The target was an AA1-like domain-containing protein from Pleosporales, possibly a single domain of it.

Target sequence: MQFSTILASTVLAFATGITAAPTPGQVTLRIFNDQSGINSEATIAADGKPNYITTIFANTAIGNAGFVGTSAQLVQFSDTTKCTLVNQNGWNWTIELDGRSKNFADLDGDVTKPIPTWIGGFTFQCSQA

Starting binder sequence: SRPLTIAEFNIAFRILMKAAQKGKDPKEVVRAFEKVAKEYAKQDPAYAKDHLETFKDSVSRLQ

All structures and changes in binding described here were computed, and none was checked by experiment.

## Mutant 1: Gln21Arg/Asp50Glu

Binder Gln21, in helix 1, lay against target Lys102 and Phe104 and hydrogen-bonded to the backbone of Asn103 and Phe104. Binder Asp50, in helix 3, formed a salt bridge with target Arg30. The mutant was predicted to bind far more weakly than the starting design. It could not be placed reliably on the target, leaving the cause unclear.

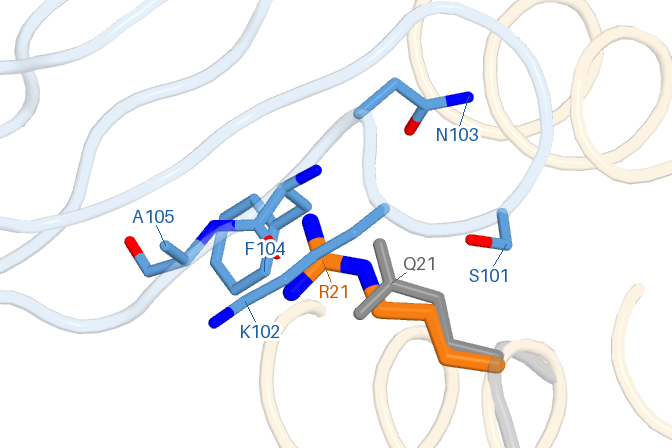
Gln21Arg overlaid on the earlier pose near target Lys102, Asn103 and Phe104, with the old side chain gray, the new one orange and target residues blue. Here and below, any dashes link polar atoms that lie close in one sampled model; the description keeps to bonds found in a majority of the models.

## Mutant 2: Ala7Val/Arg61Leu

Binder Ala7, in helix 1, grazed target Asp34 and Gln35, while Arg61, in helix 3, rested on target Phe77 and hydrogen-bonded to its backbone. The modelled interface deteriorated. Val7 reached Gln35 and Leu61 still touched Phe77, but leucine's side chain cannot donate a hydrogen bond, a plausible source of the loss.

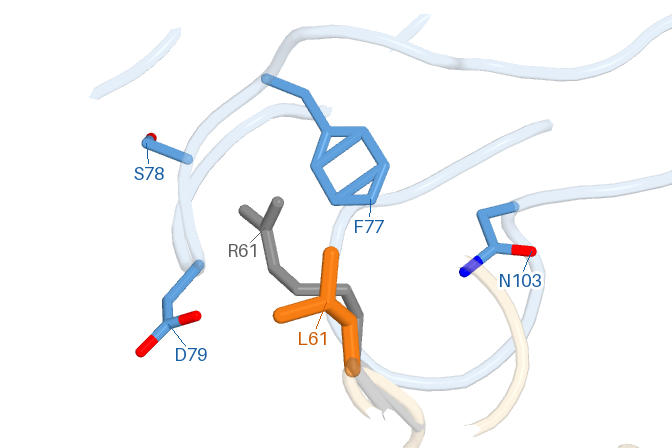
Arg61Leu beside target Phe77, Ser78 and Asp79.

## Mutant 3: Tyr47Arg/Asp57Glu

In helix 3, binder Tyr47 lay on target Gly37 and hydrogen-bonded to its backbone, and Asp57 brushed target Val75. A large loss was predicted. Arg47 kept the bond but not the packing, Glu57 found no stable partner, and binder Thr54 lost its bond to target Arg30. A flat ring may cover the exposed glycine better than a flexible chain does.

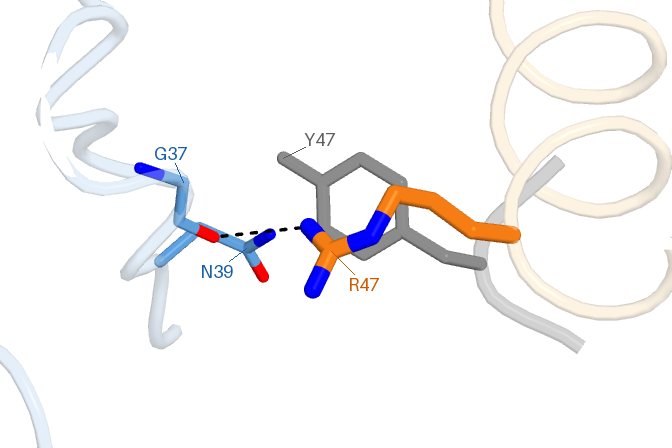
Tyr47Arg near target Gly37 and Asn39.

## Mutant 4: Ala7Leu/Asp50Gln

Binder Ala7 had only marginal contact with target Asp34 and Gln35, whereas Asp50 paired with target Arg30. Together the changes were predicted to be harmless but no improvement, and the starting design remained the current lead. Leu7 reached target Gln35 and Pro114, while neutral Gln50 gave up the salt bridge. Either the effects offset each other or neither mattered much.

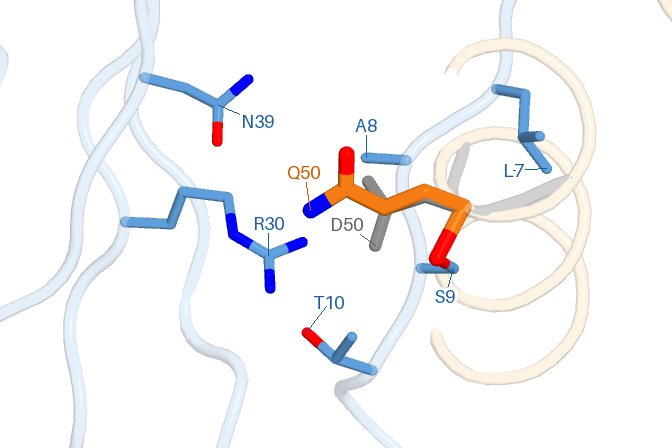
Asp50Gln near target Arg30 and Asn39, with the old binder overlaid on the new pose.

## Mutant 5: Ala7Val

This change enlarged only binder Ala7, at the fringe of target Asp34 and Gln35. The mutant was predicted to bind more tightly and became the current lead. Val7 settled against Gln35, probably filling a small gap, and binder Ile11 gained contact with target Thr112. This result also pointed to Arg61Leu as the harmful change in mutant 2.

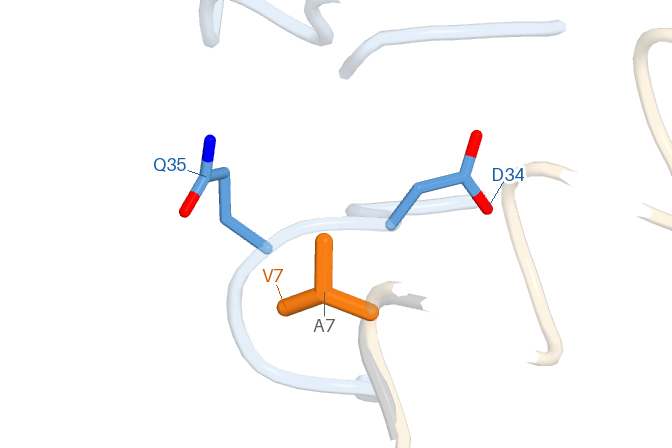
Ala7Val beside target Asp34 and Gln35.

## Mutant 6: Arg14Lys/Thr54Gln

Binder Arg14, in helix 1, formed salt bridges with target Asp34, Asp106 and Asp108, bonded to the Asp110 backbone and touched Phe104, Val111 and Pro114. Binder Thr54, in helix 3, hydrogen-bonded to target Arg30. Predicted binding was weaker than for the current lead. Lys14 kept all three salt bridges, but swapped the Asp110 bond for one to Thr70 and lost Pro114. Gln54 left Arg30 for target Val75. Preserving charge was not enough, although either change could have been responsible.

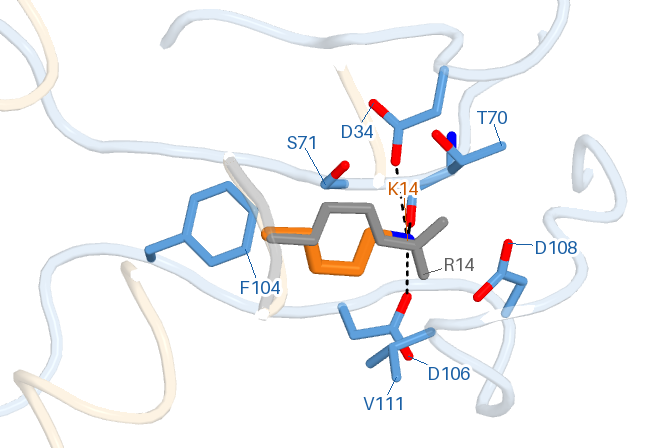
Arg14Lys among target Asp34, Thr70, Asp106 and Asp108.

## Mutant 7: His51Arg

Binder His51, in helix 3, lightly touched target Arg30, Phe32 and Asn39. Its replacement was predicted to be harmful. Arg51 gained packing on Phe32 and a salt bridge with target Asp34, but binder Ile6 and Tyr47 each lost an interaction with target Gly37. The longer side chain may have made its contacts at the expense of the neighbouring fit.

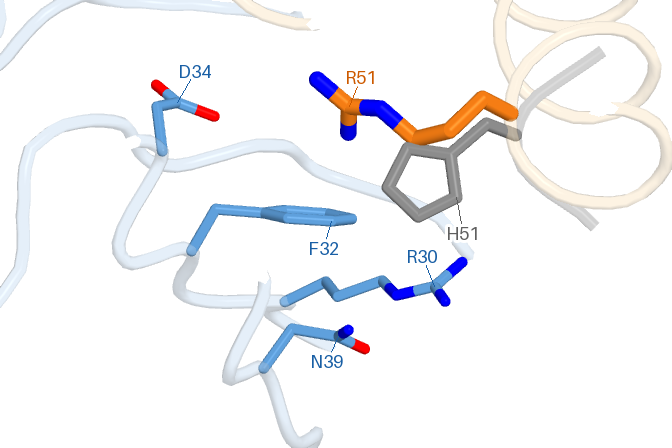
His51Arg near target Arg30, Phe32, Asp34 and Asn39.

## Mutant 8: Arg14His/His51Thr

Binder Arg14 engaged the target's three clustered aspartates, while His51 skirted target Arg30, Phe32 and Asn39. The modelled interface deteriorated sharply, and no dependable binding geometry emerged. Histidine, shorter and mostly uncharged, probably could not replace arginine in this acidic site, though Thr51 may have contributed.

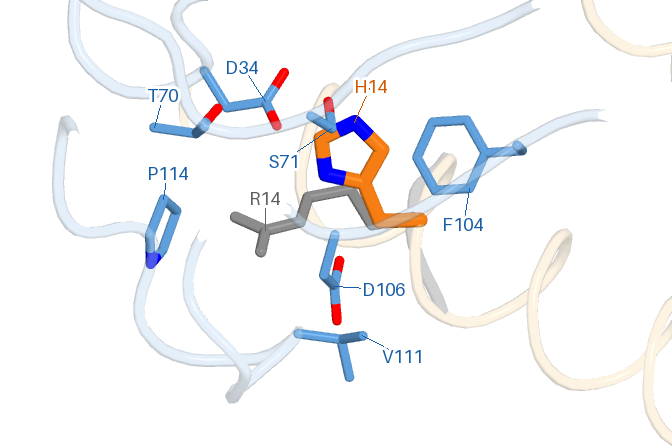
Arg14His overlaid on the earlier pose near target Asp34, Phe104 and Asp106.

## Mutant 9: Ile11Thr/Lys18Glu

In helix 1, binder Ile11 touched target Thr112 and Pro114, and Lys18 lay along target Phe104 and Val111 while pairing with Asp106. The result was a predicted gain, and this mutant became the current lead. Thr11 retained only Thr112, and Glu18 only Val111. However, binder Val7 now reached Pro114, and Arg14 added a bond to the target Thr70 backbone. Better seating of these neighbours may have helped, but the contacts did not readily explain why a negative charge near Asp106 was tolerated.

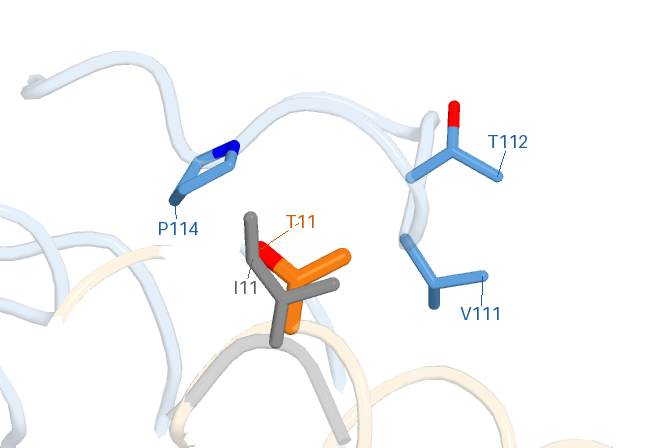
Ile11Thr beside target Val111, Thr112 and Pro114.

## Mutant 10: Thr11Ser/Phe13His

Binder Thr11 rested on target Thr112, and Phe13, also in helix 1, on target Gln73 and Phe104. The pair of changes was predicted to weaken binding. Ser11 made no lasting contact, His13 touched target Phe32 and Phe104, and the recent gains at binder Val7 and Arg14 disappeared. Removing a methyl group and making the ring more polar may have loosened the helix's fit.

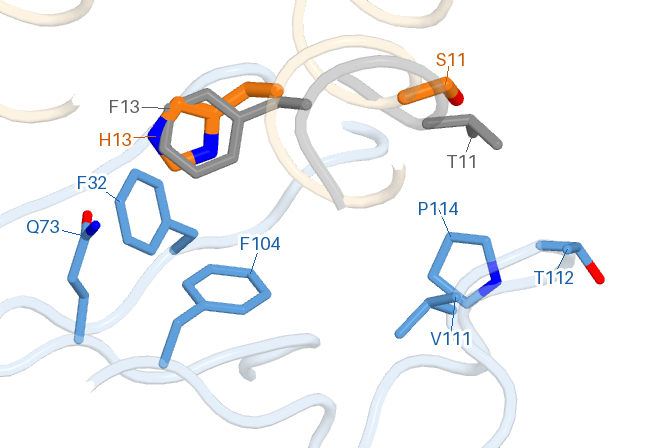
Thr11Ser/Phe13His near target Phe32, Gln73, Phe104 and Thr112.

## Mutant 11: Lys38Arg

Binder Lys38, in helix 2, had no persistent contact with the target. Predicted binding was essentially unchanged, and the current lead stayed in place. Arg38 likewise made no contact, consistent with a conservative change away from the interface.

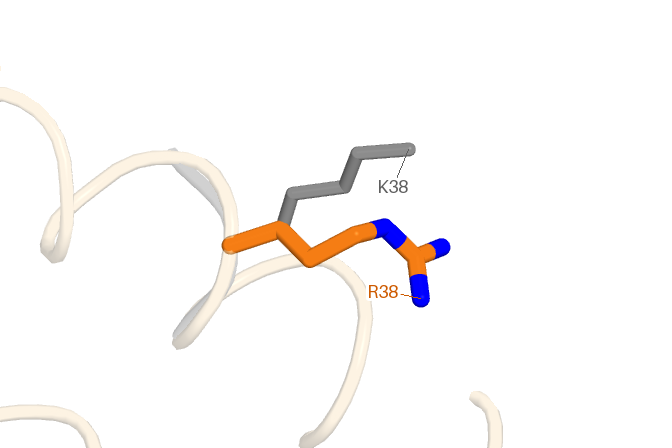
Lys38Arg, with no target residue close enough to be drawn.

## Mutant 12: Arg14Lys/Asp50Ser

Besides its three salt bridges, binder Arg14 now bonded to the backbone of target Thr70, Asp110 and Val111. Binder Asp50 still paired with target Arg30. This mutant was predicted to bind much more weakly. Lys14 lost all three backbone bonds and the bridge to Asp108, and Ser50 lost touch with the target. Arginine's broad guanidinium group can serve more partners than lysine's amine, a likely factor, although the two changes were not separated.

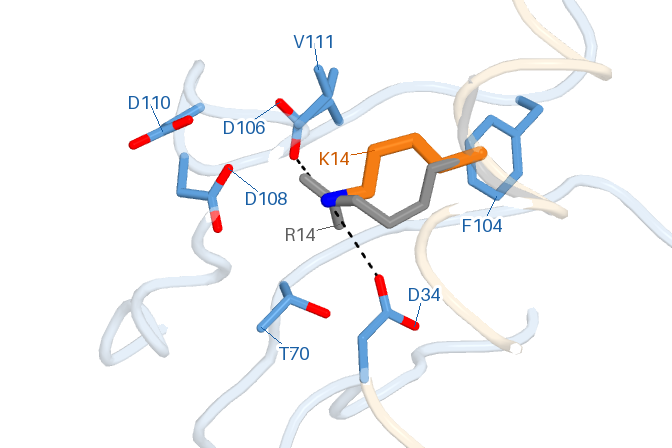
Arg14Lys near target Asp34, Thr70, Asp106, Asp108, Asp110 and Val111.

## Mutant 13: Thr54Trp/Ser58Gly

In helix 3, binder Thr54 hydrogen-bonded to target Arg30. Ser58 bonded to target Gln73 and, through its backbone, to Asn103. The modelled interface improved, making this the current lead. Trp54 spread across target Arg30, Phe32 and Asn39, and its backbone bonded to Gln73. Gly58 kept the Asn103 bond. Binder Arg61 gained a salt bridge with target Asp79, while Asp50 lost its bridge to Arg30. The broad indole ring plausibly suited this face of the target's strands, and glycine one turn away may have made room, but neither change was tested alone.

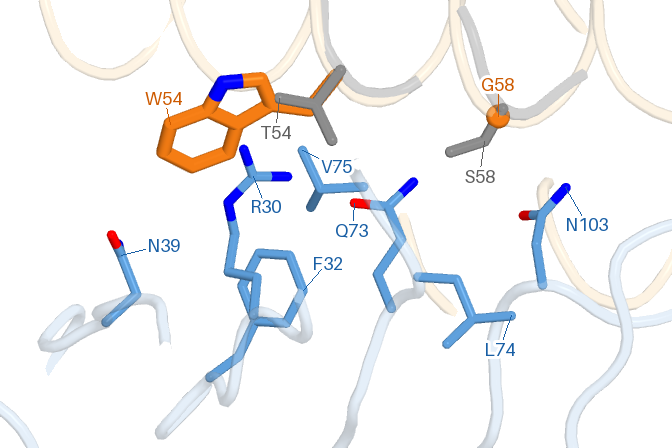
Thr54Trp/Ser58Gly against target Arg30, Phe32, Asn39, Gln73 and Asn103.

## Mutant 14: Leu62Trp

Binder Leu62, just beyond helix 3, rested on target Ser101. The change was predicted to be very harmful. Trp62 kept that contact and added target Asn103, so the contacts alone did not explain the loss. The bulky ring may have fitted poorly against this polar loop.

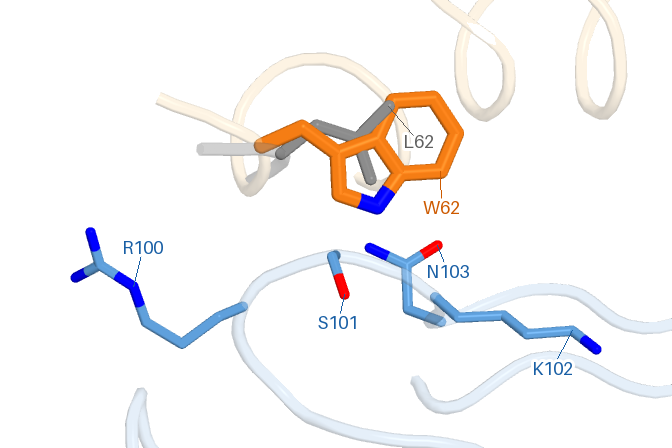
Leu62Trp beside target Ser101, Lys102 and Asn103.

## Mutant 15: Leu62Tyr

Binder Leu62, lying against target Ser101, was next replaced with tyrosine. A loss was predicted, though smaller than with tryptophan. Tyr62 touched Ser101 and hydrogen-bonded to target Asn103, but binder Arg61 lost its bridge to target Asp79. Both results suggested that large aromatics suited this position less well than leucine.

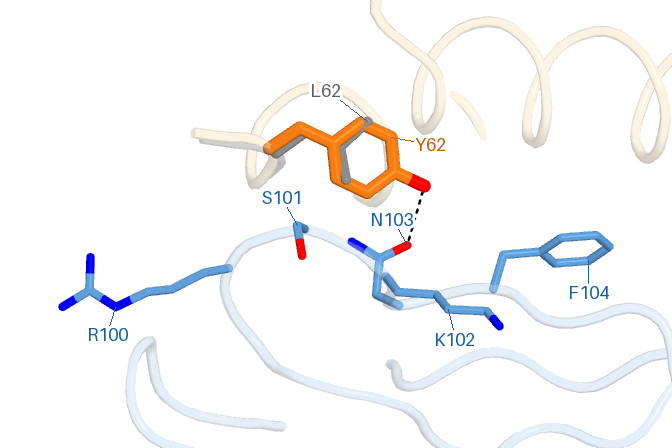
Leu62Tyr beside target Ser101, Asn103 and Phe104.

## Mutant 16: Gly58Tyr/Arg61Tyr

The backbone of binder Gly58 bonded to target Asn103, while Arg61 engaged target Phe77 and Asp79. The predicted loss was large, and no trustworthy model of the complex resulted. Tyr58 may have crowded a close backbone approach, and Tyr61 could not supply a salt bridge.

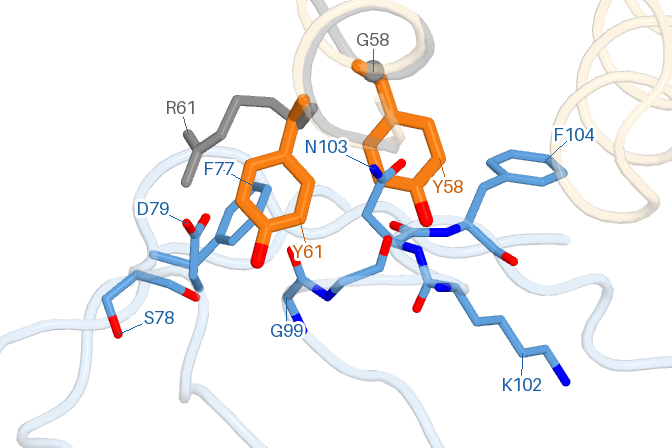
Gly58Tyr/Arg61Tyr overlaid on the earlier pose near target Phe77, Asp79 and Asn103.

## What the predictions favored

The best design was mutant 13, carrying Ala7Val/Ile11Thr/Lys18Glu/Thr54Trp/Ser58Gly. It was predicted to bind far more tightly than the starting design, with a confidently modelled interface.

Final binder sequence: SRPLTIVEFNTAFRILMEAAQKGKDPKEVVRAFEKVAKEYAKQDPAYAKDHLEWFKDGVSRLQ

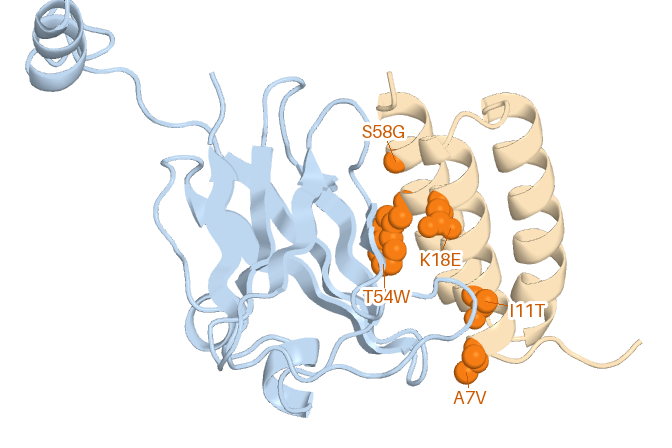
The final complex, with the target pale blue, the binder pale orange and the side chains that differ from the start as orange spheres.

On binder helix 1, the predictions favored Arg14 reaching target Asp34, Asp106, Asp108 and nearby backbone groups. Every mutant replacing it fared worse, though each carried a second change. Binder Phe13, Met17 and Gln21 covered target Phe104, with Gln21 also bonding to backbone. Modestly sized, branched Val7 suited target Gln35, and Thr11 with Glu18 was preferred as a pair beside target Thr112 and Val111.

On binder helix 3, the predictions favored Tyr47 over target Gly37, a large aromatic at 54 across target Arg30 and Phe32 combined with glycine at 58, and Arg61 against target Phe77 and Asp79. They argued against arginine at binder position 51, large aromatics at 62, and tyrosines at 58 and 61 together. Extra contacts were no guarantee of tighter predicted binding, and two improvements came despite a lost salt bridge, so the fit of the whole interface seemed to matter more than any added charge pair.